Side chains at the interface of a minibinder and a bacterial FHA domain-containing protein

The target, a bacterial FHA domain-containing protein: MSNHENSGSQSGPETTSIQIVADVLSTAAHHKLTEGEQNAVASLPPGSALLLETNGGLTGARFLLDRDEVVAGRHPACSVFLDDVTVSRRHAEFIRRGTTFEIVDHASLNGTYVNGDRVNTKLLENGDEVQIGKFRFTFYHSVQNGS

The starting minibinder, 75 residues long: SMRAEYERIKGLEGRLTPEEALHLYAQLRVEYSEDEEDRARIRRLAAEADEYTDEELRSFVAFQKEMIEIEIARQ

Folding the sequences together gives this model.
């Protein structure tokens, strides 16, 4: 029996694992979603979206974006209410743009980030990671439009 | 590398106050950030650290660590 198991399948230390996670998030983030989260995304009405807290699971924050303008912040009047000192009172706003939403930073103290990049505004795509203070979300808009 | 520096700071964290941890993580983010407005925000938070309670500082530390981990995953 010749020794041929060493043909490179483990040669990249973290690269393969990181690529697999990134591929899942970019192509079909539903692989990391619970069954309940997958059903919620699949059931989104046209023109609506969900923010799913990445590190909170089903008991964490889960926000339906079903209006033309939805504010995220530490103030209790915000629809996306994030009660932590790392979040500004009116931190950011989600503004409906056709079938998805644009996120707009409201001169927040700590900034608004999409996929690790600080943004003033950005048109969101499914699977985008949104960071507001210490809270991390994955964004999904409905794909039911036009069918 | 950013990952190596991050792991070193995490190894020290049990011996750091929340304010000290915030300074170290903030400095790491500034070192690897290409966005001057982001660097300015990070520096301002660190400069004002003495205005926060330890509990609040731990929240800011958690925020910095989230951002570092995202950046490491992108590399």
């Amino acid at each position: 029996m010749s020794n041929h198991e060493n043909s490179g399948s483990q040669s990249g230390p973290e690269t393969t694992s990181i690529q697999i996670v990134a591929d899942v998030l970019s192509t079909a983030a539903h692989h990391k979603l619970t069954e309940g989260e997958q059903n919620a995304v699949a059931s989104l009405p046209p023109g609506s979206a969900l923010l799913l807290e990445t590190n909170g699971g089903l008991t964490g924050a889960r926000f339906l974006l079903d209006r033309d303008e939805v504010v995220a912040g530490r103030h209790p009047a915000c629809s996306v209410f994030l009660d932590d000192v790392t979040v500004s009172r009116r931190h950011a706003e989600f503004i409906r743009r056709g079938t998805t939403f644009e996120i707009v930073d409201h001169a927040s103290l700590n900034g608004t980030y999409v996929n690790g990049d600080r943004v003033n505004t950005k048109l969101l795509e499914n699977g985008d990671e949104v960071q507001i203070g210490k809270f991390r979300f994955t964004f999904y808009h409905s794909v039911q439009n036009g069918s | 590398s950013m990952r190596a520096e991050y792991e070193r700071i995490k190894g020290l964290e049990g011996r750091l106050t929340p304010e000290e941890a915030l300074h170290l993580y903030a400095q790491l983010r500034v070192e690897y950030s290409e966005d001057e407005e982001d660097r300015a925000r990070i520096r301002r938070l660190a400069a004002e650290a003495d205005e926060y309670t330890d509990e609040e500082l731990r929240s800011f530390v958690a925020f910095q660590k989230e951002m570092i981990e995202i950046e490491i995953a992108r590399q």

The site combines target strand residues, including Q131 and R136, with loops that carry V85, T86, N110, Y113 and R118. The binder meets it mainly through helices 3 and 4. All structures and binding effects here come from computer prediction, and none is an experimental measurement.

Each trial mutates the reference, meaning the best binder so far, and is compared with it. Only favored mutations are carried forward.

What does R41I do in helix 3? It causes a large predicted loss. The arginine forms a salt bridge with target D105, hydrogen-bonds to the backbone of target S108 and rests against target N110 and G111. Isoleucine cannot make those polar links, which may be why the variant has no reliable placement.

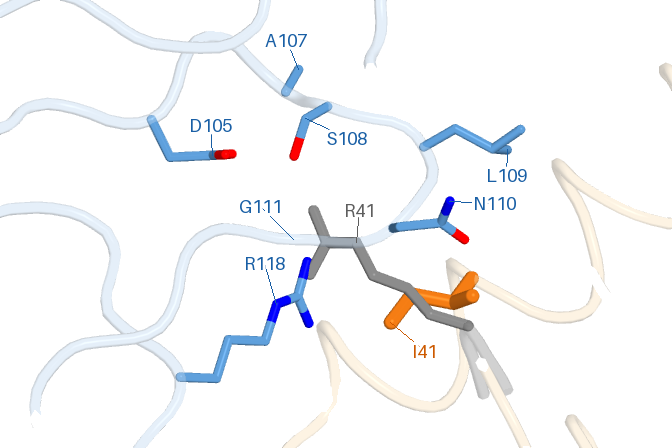
R41I near target D105, S108 and N110, with the old side chain gray, the new one orange and target residues blue. Dashes in these pictures mark polar contacts in a single prediction; only those that persist from model to model count as bonds in the text.

How does M67V fare in helix 4? The calculation strongly disfavors it. Methionine lies against target Y113 and Q131, and the shorter, branched valine may fill that space poorly in this design. The variant's position is too uncertain to confirm this.

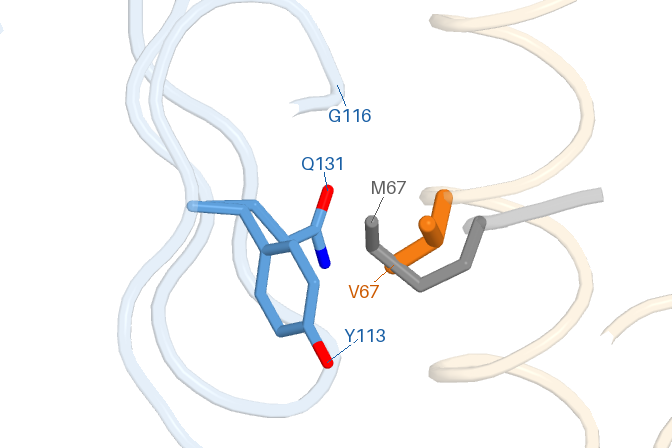
M67V beside target Y113, G116 and Q131.

What follows from R74F, at the end of helix 4? The predicted loss is large. Arginine hydrogen-bonds to the backbone of target N115 and G116 and pairs with target D117. Phenylalanine can do neither, a plausible reason why no dependable binding arrangement emerges.

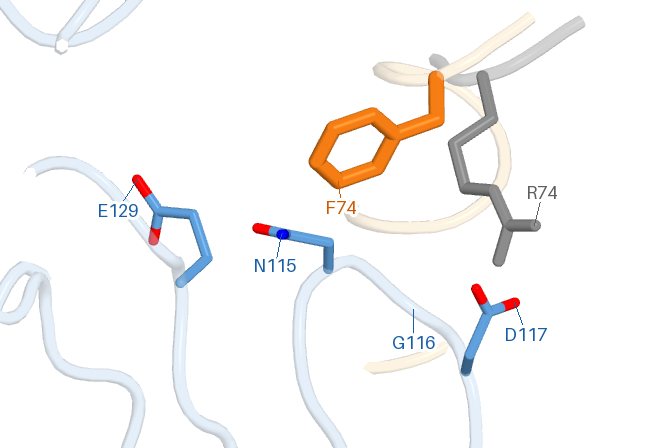
R74F near target N115, G116 and D117.

What happens when helix 4 takes E66S and E71Q together? They bring a predicted gain and become part of the reference. Binder position 66 trades a salt bridge with target R136 for a hydrogen bond to target Q131, while binder E69 takes over the bridge and binder F63 also reaches Q131. Binder position 71 has no steady contact before or after, but this trial cannot divide the credit.

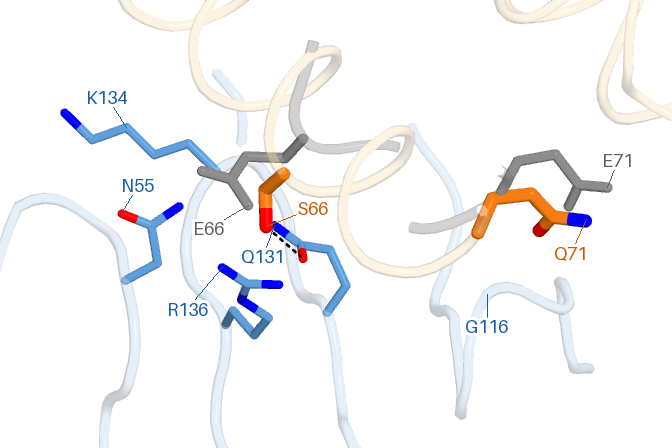
E66S and E71Q with target G116, Q131 and R136.

How do S66E and M67R, neighbors in helix 4, compare with this reference? They are disfavored by the calculation. Glutamate regains the bridge to target R136, and arginine stays against target Y113 while hydrogen-bonding to target Q131 and the G116 backbone. Elsewhere, binder R41 changes partners and binder A62 leaves target K134. The added polar links may not repay the cost of confining charged groups.

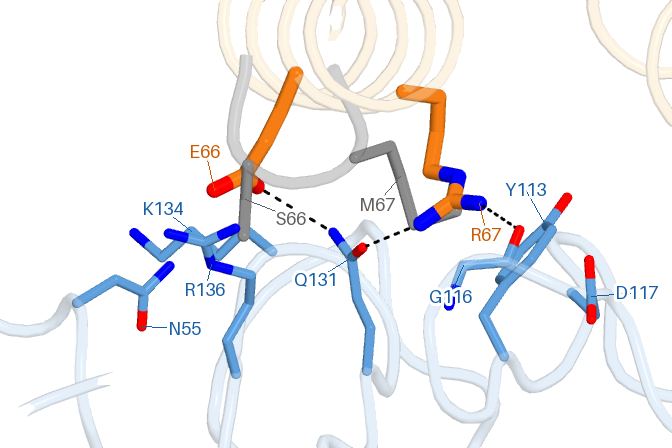
S66E and M67R among target Y113, G116, Q131 and R136.

What is the effect of F60L in helix 4? A large predicted loss results. The phenylalanine ring covers target V85 and T86, whereas the leucine variant cannot be placed with confidence. Hydrophobicity alone seems insufficient without the ring's size or shape.

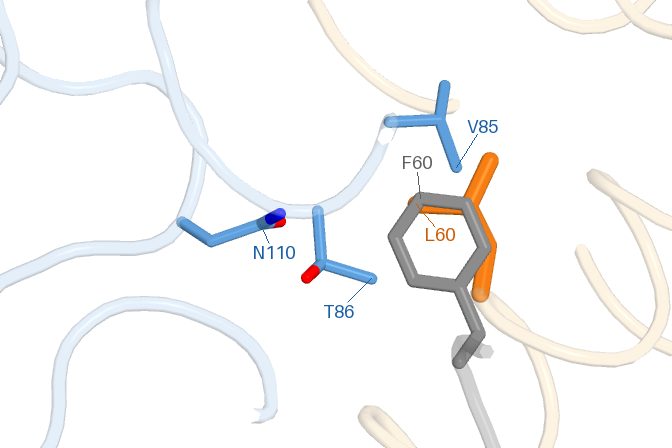
F60L beside target V85 and T86.

What about E37Q in helix 3 with E56H in helix 4? The pair is strongly disfavored by the calculation. At binder position 37, a salt bridge to target R118 becomes a hydrogen bond from a neutral amide. Histidine touches target V85 as glutamate does. Losing the charge pair is a likely cause, though neither mutation is tested alone.

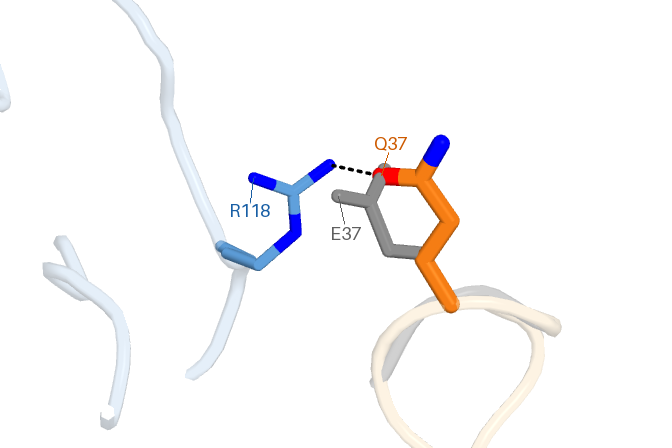
E37Q beside target R118.

How does M67V fare with S66 and Q71 in the binder? This time it yields a predicted gain and joins the reference. Valine keeps methionine's contact with target Y113 but gives up target G116 and Q131. Binder R29, in helix 2, now leans on and hydrogen-bonds to that tyrosine. The smaller residue may let its neighbors settle better in this background.

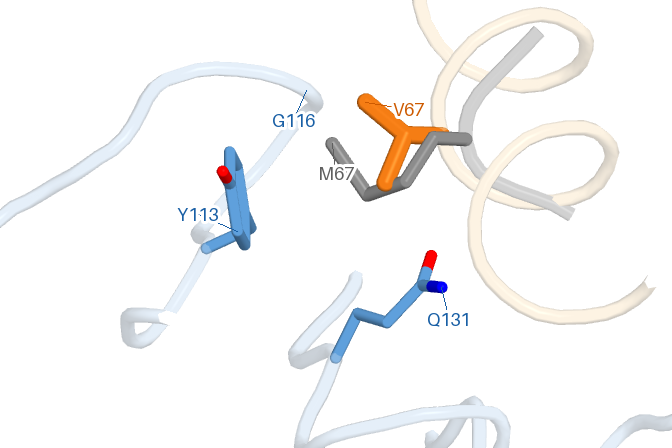
M67V with target Y113, G116 and Q131.

What does S66E do on its own? It produces a large predicted loss. Glutamate bridges to target R136, but target Q131 loses its hydrogen bonds to both the serine and the backbone of binder F63. This suggests that a small polar residue suits the spot better than a long charged one.

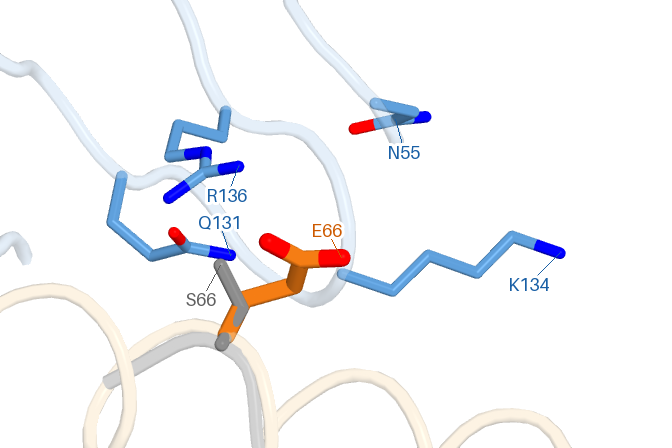
S66E near target Q131 and R136.

What does R41I do to the present reference? The calculation now favors it, and it is kept. Isoleucine gives up hydrogen bonds to the backbone of target S108 and L109, stays against target N110 and removes a positive charge near target R118. Here the arginine already lacks its original bridge to target D105, so replacing it may cost less than in the starting design.

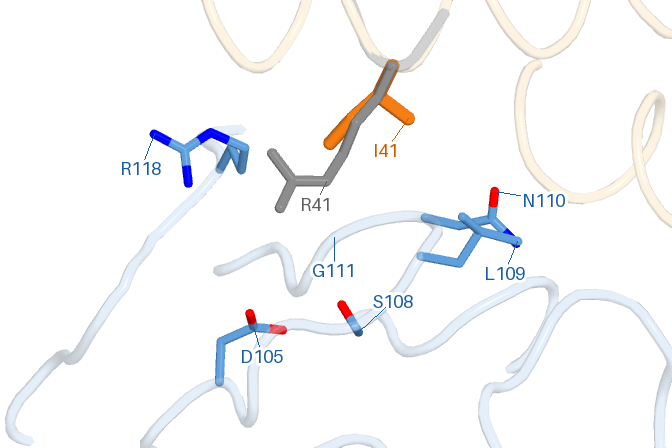
R41I among target S108, L109, N110 and R118.

How does helix 4 respond to I70R? The outcome is a predicted loss. Isoleucine nestles against target N115, G116 and R136. Arginine adds a hydrogen bond to target N115 and a bridge to target E129 but leaves R136, while binder R29 and V67 lose their links to target Y113 and Q131, respectively. Nonpolar packing appears more useful here.

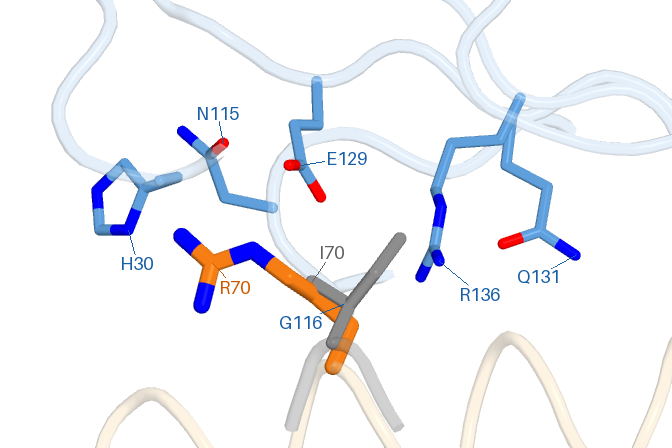
I70R near target N115, E129 and R136.

What comes of F60Q with R74K, both in helix 4? Together they give a large predicted loss. Lysine preserves arginine's links to target N115 and D117, whereas glutamine keeps target T86 but loses target V85. Given the earlier leucine result, the missing ring is the likelier cause, although the lysine may contribute.

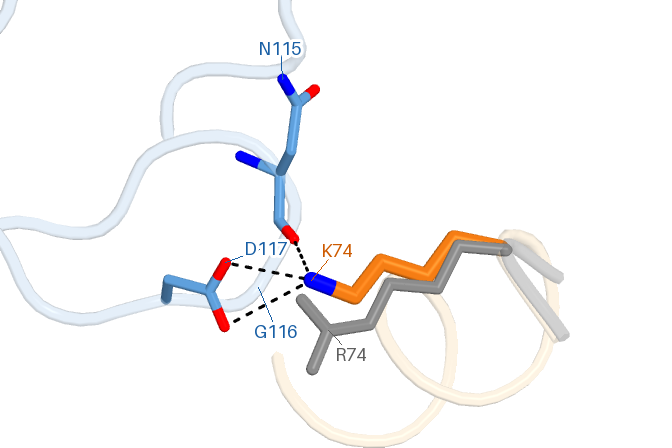
R74K beside target N115, G116 and D117.

How do E37L and I41K work out in helix 3? The calculation disfavors them. Leucine still touches target R118 but cannot form a salt bridge. Lysine leaves target N110, hydrogen-bonds to the backbone of target S108 and L109, and lies against R118. Removing a negative charge and adding a positive one beside that arginine probably outweighs the new bonds.

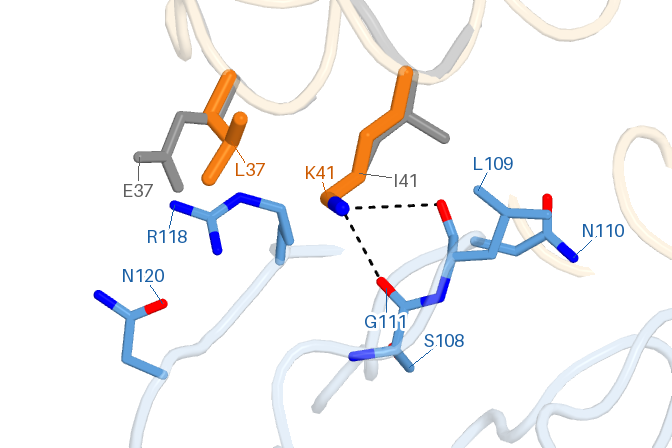
E37L and I41K with target S108, L109, N110 and R118.

What if D38I in helix 3 accompanies F60L? There is a large predicted loss. Binder position 38 loses its hydrogen bond and packing with target Y113, binder E37 loses its bridge to target R118, and leucine misses target V85. Since F60L alone is already costly in an earlier reference, the share due to D38I is unclear.

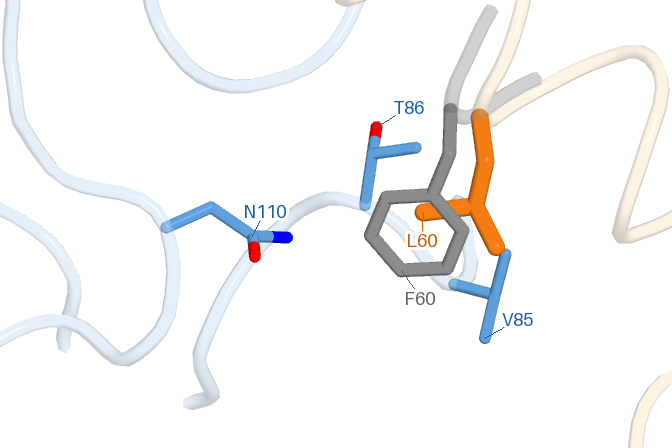
F60L near target V85, T86 and N110.

What is the result of R29T in helix 2 with F63Y in helix 4? The calculation strongly disfavors the combination and finds no trustworthy placement. Threonine is probably too short to copy arginine's hydrogen bond to target Y113. Binder F63 sits among target T86, N110, Y113, Q131, G133 and K134, where an added hydroxyl may not fit. Either mutation could be responsible.

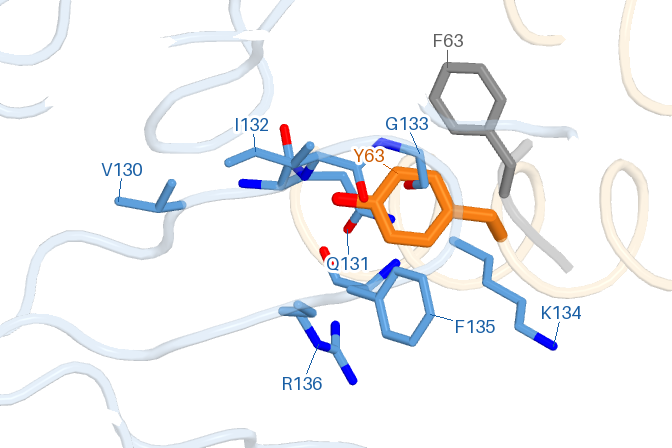
F63Y, with the variant overlaid on the reference pose, near target Q131, G133 and K134.

How does the loop mutation D35E fare alongside S66Y? The predicted loss is large, and the binding geometry becomes uncertain. In the reference, binder D35 pairs with target R118 and binder S66 hydrogen-bonds to target Q131. Glutamate keeps the charge but lengthens the reach, while tyrosine adds much bulk, so crowding is one possible explanation.

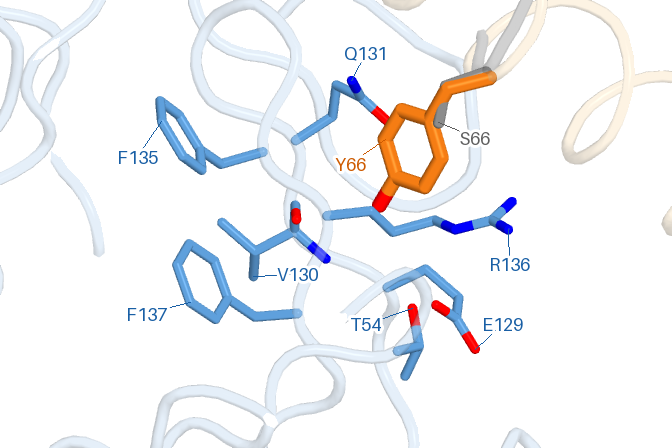
S66Y, with the variant overlaid on the reference pose, near target Q131 and R136.

What does S66L do in helix 4? It is strongly disfavored by the calculation. Leucine loses serine's hydrogen bond to target Q131 and finds no lasting partner. The binder shifts, separating its F63 from target T86 and its V67 from target Q131. As with glutamate and tyrosine, a larger side chain seems hard to accommodate.

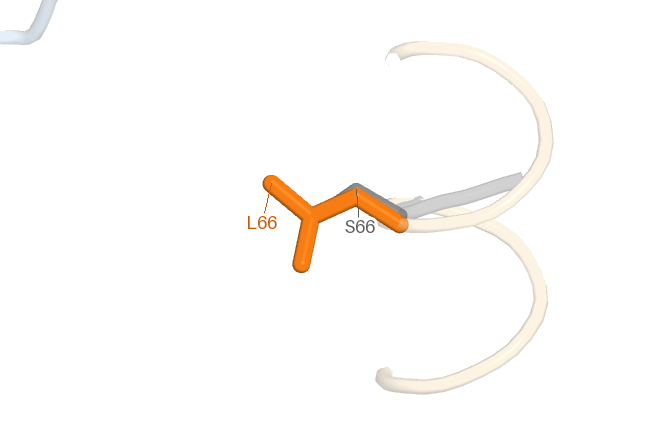
S66L, with the old binder overlaid on the new pose and no target residue near enough to draw.

The best design overall carries R41I, E66S, M67V and E71Q, with a large predicted gain over the start and a confidently modelled interface: SMRAEYERIKGLEGRLTPEEALHLYAQLRVEYSEDEEDRAIIRRLAAEADEYTDEELRSFVAFQKSVIEIQIARQ

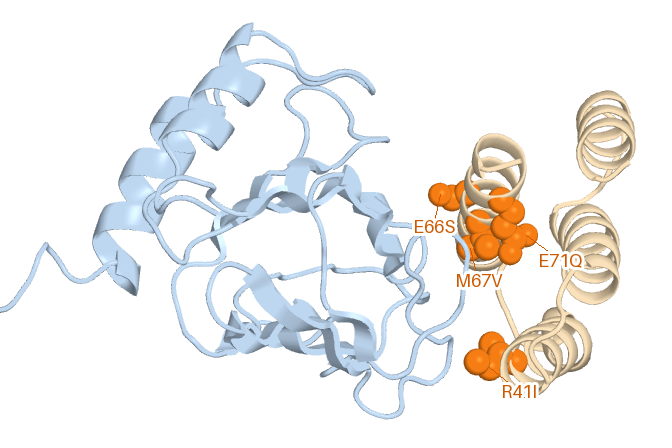
The final complex, with the target pale blue, the binder pale orange and side chains that differ from the start as orange spheres.

The predictions favor a nonpolar face on binder helix 4: F60 over target V85 and T86, F63 among target T86, Y113 and their neighbors, V67 on target Y113 and Q131, and I70 against target N115, G116 and R136. Polar binder residues complete that face, with S59 reaching target D84, a small S66 bonding to target Q131, Q71 meeting the target G116 backbone and R74 pairing with target D117.

They also favor the acidic binder residues D35, E37 and D38 around target R118, hydrogen bonds from binder R29 and D38 to target Y113, and binder I41 and R44 at target N110. They disfavor designs that lose the ring at binder position 60, enlarge 66, put arginine at 70 or phenylalanine at 74, or strip negative charge from around target R118. Binder V67 and I41 are favored only after other mutations are in place, so each needs judging in the design that will carry it.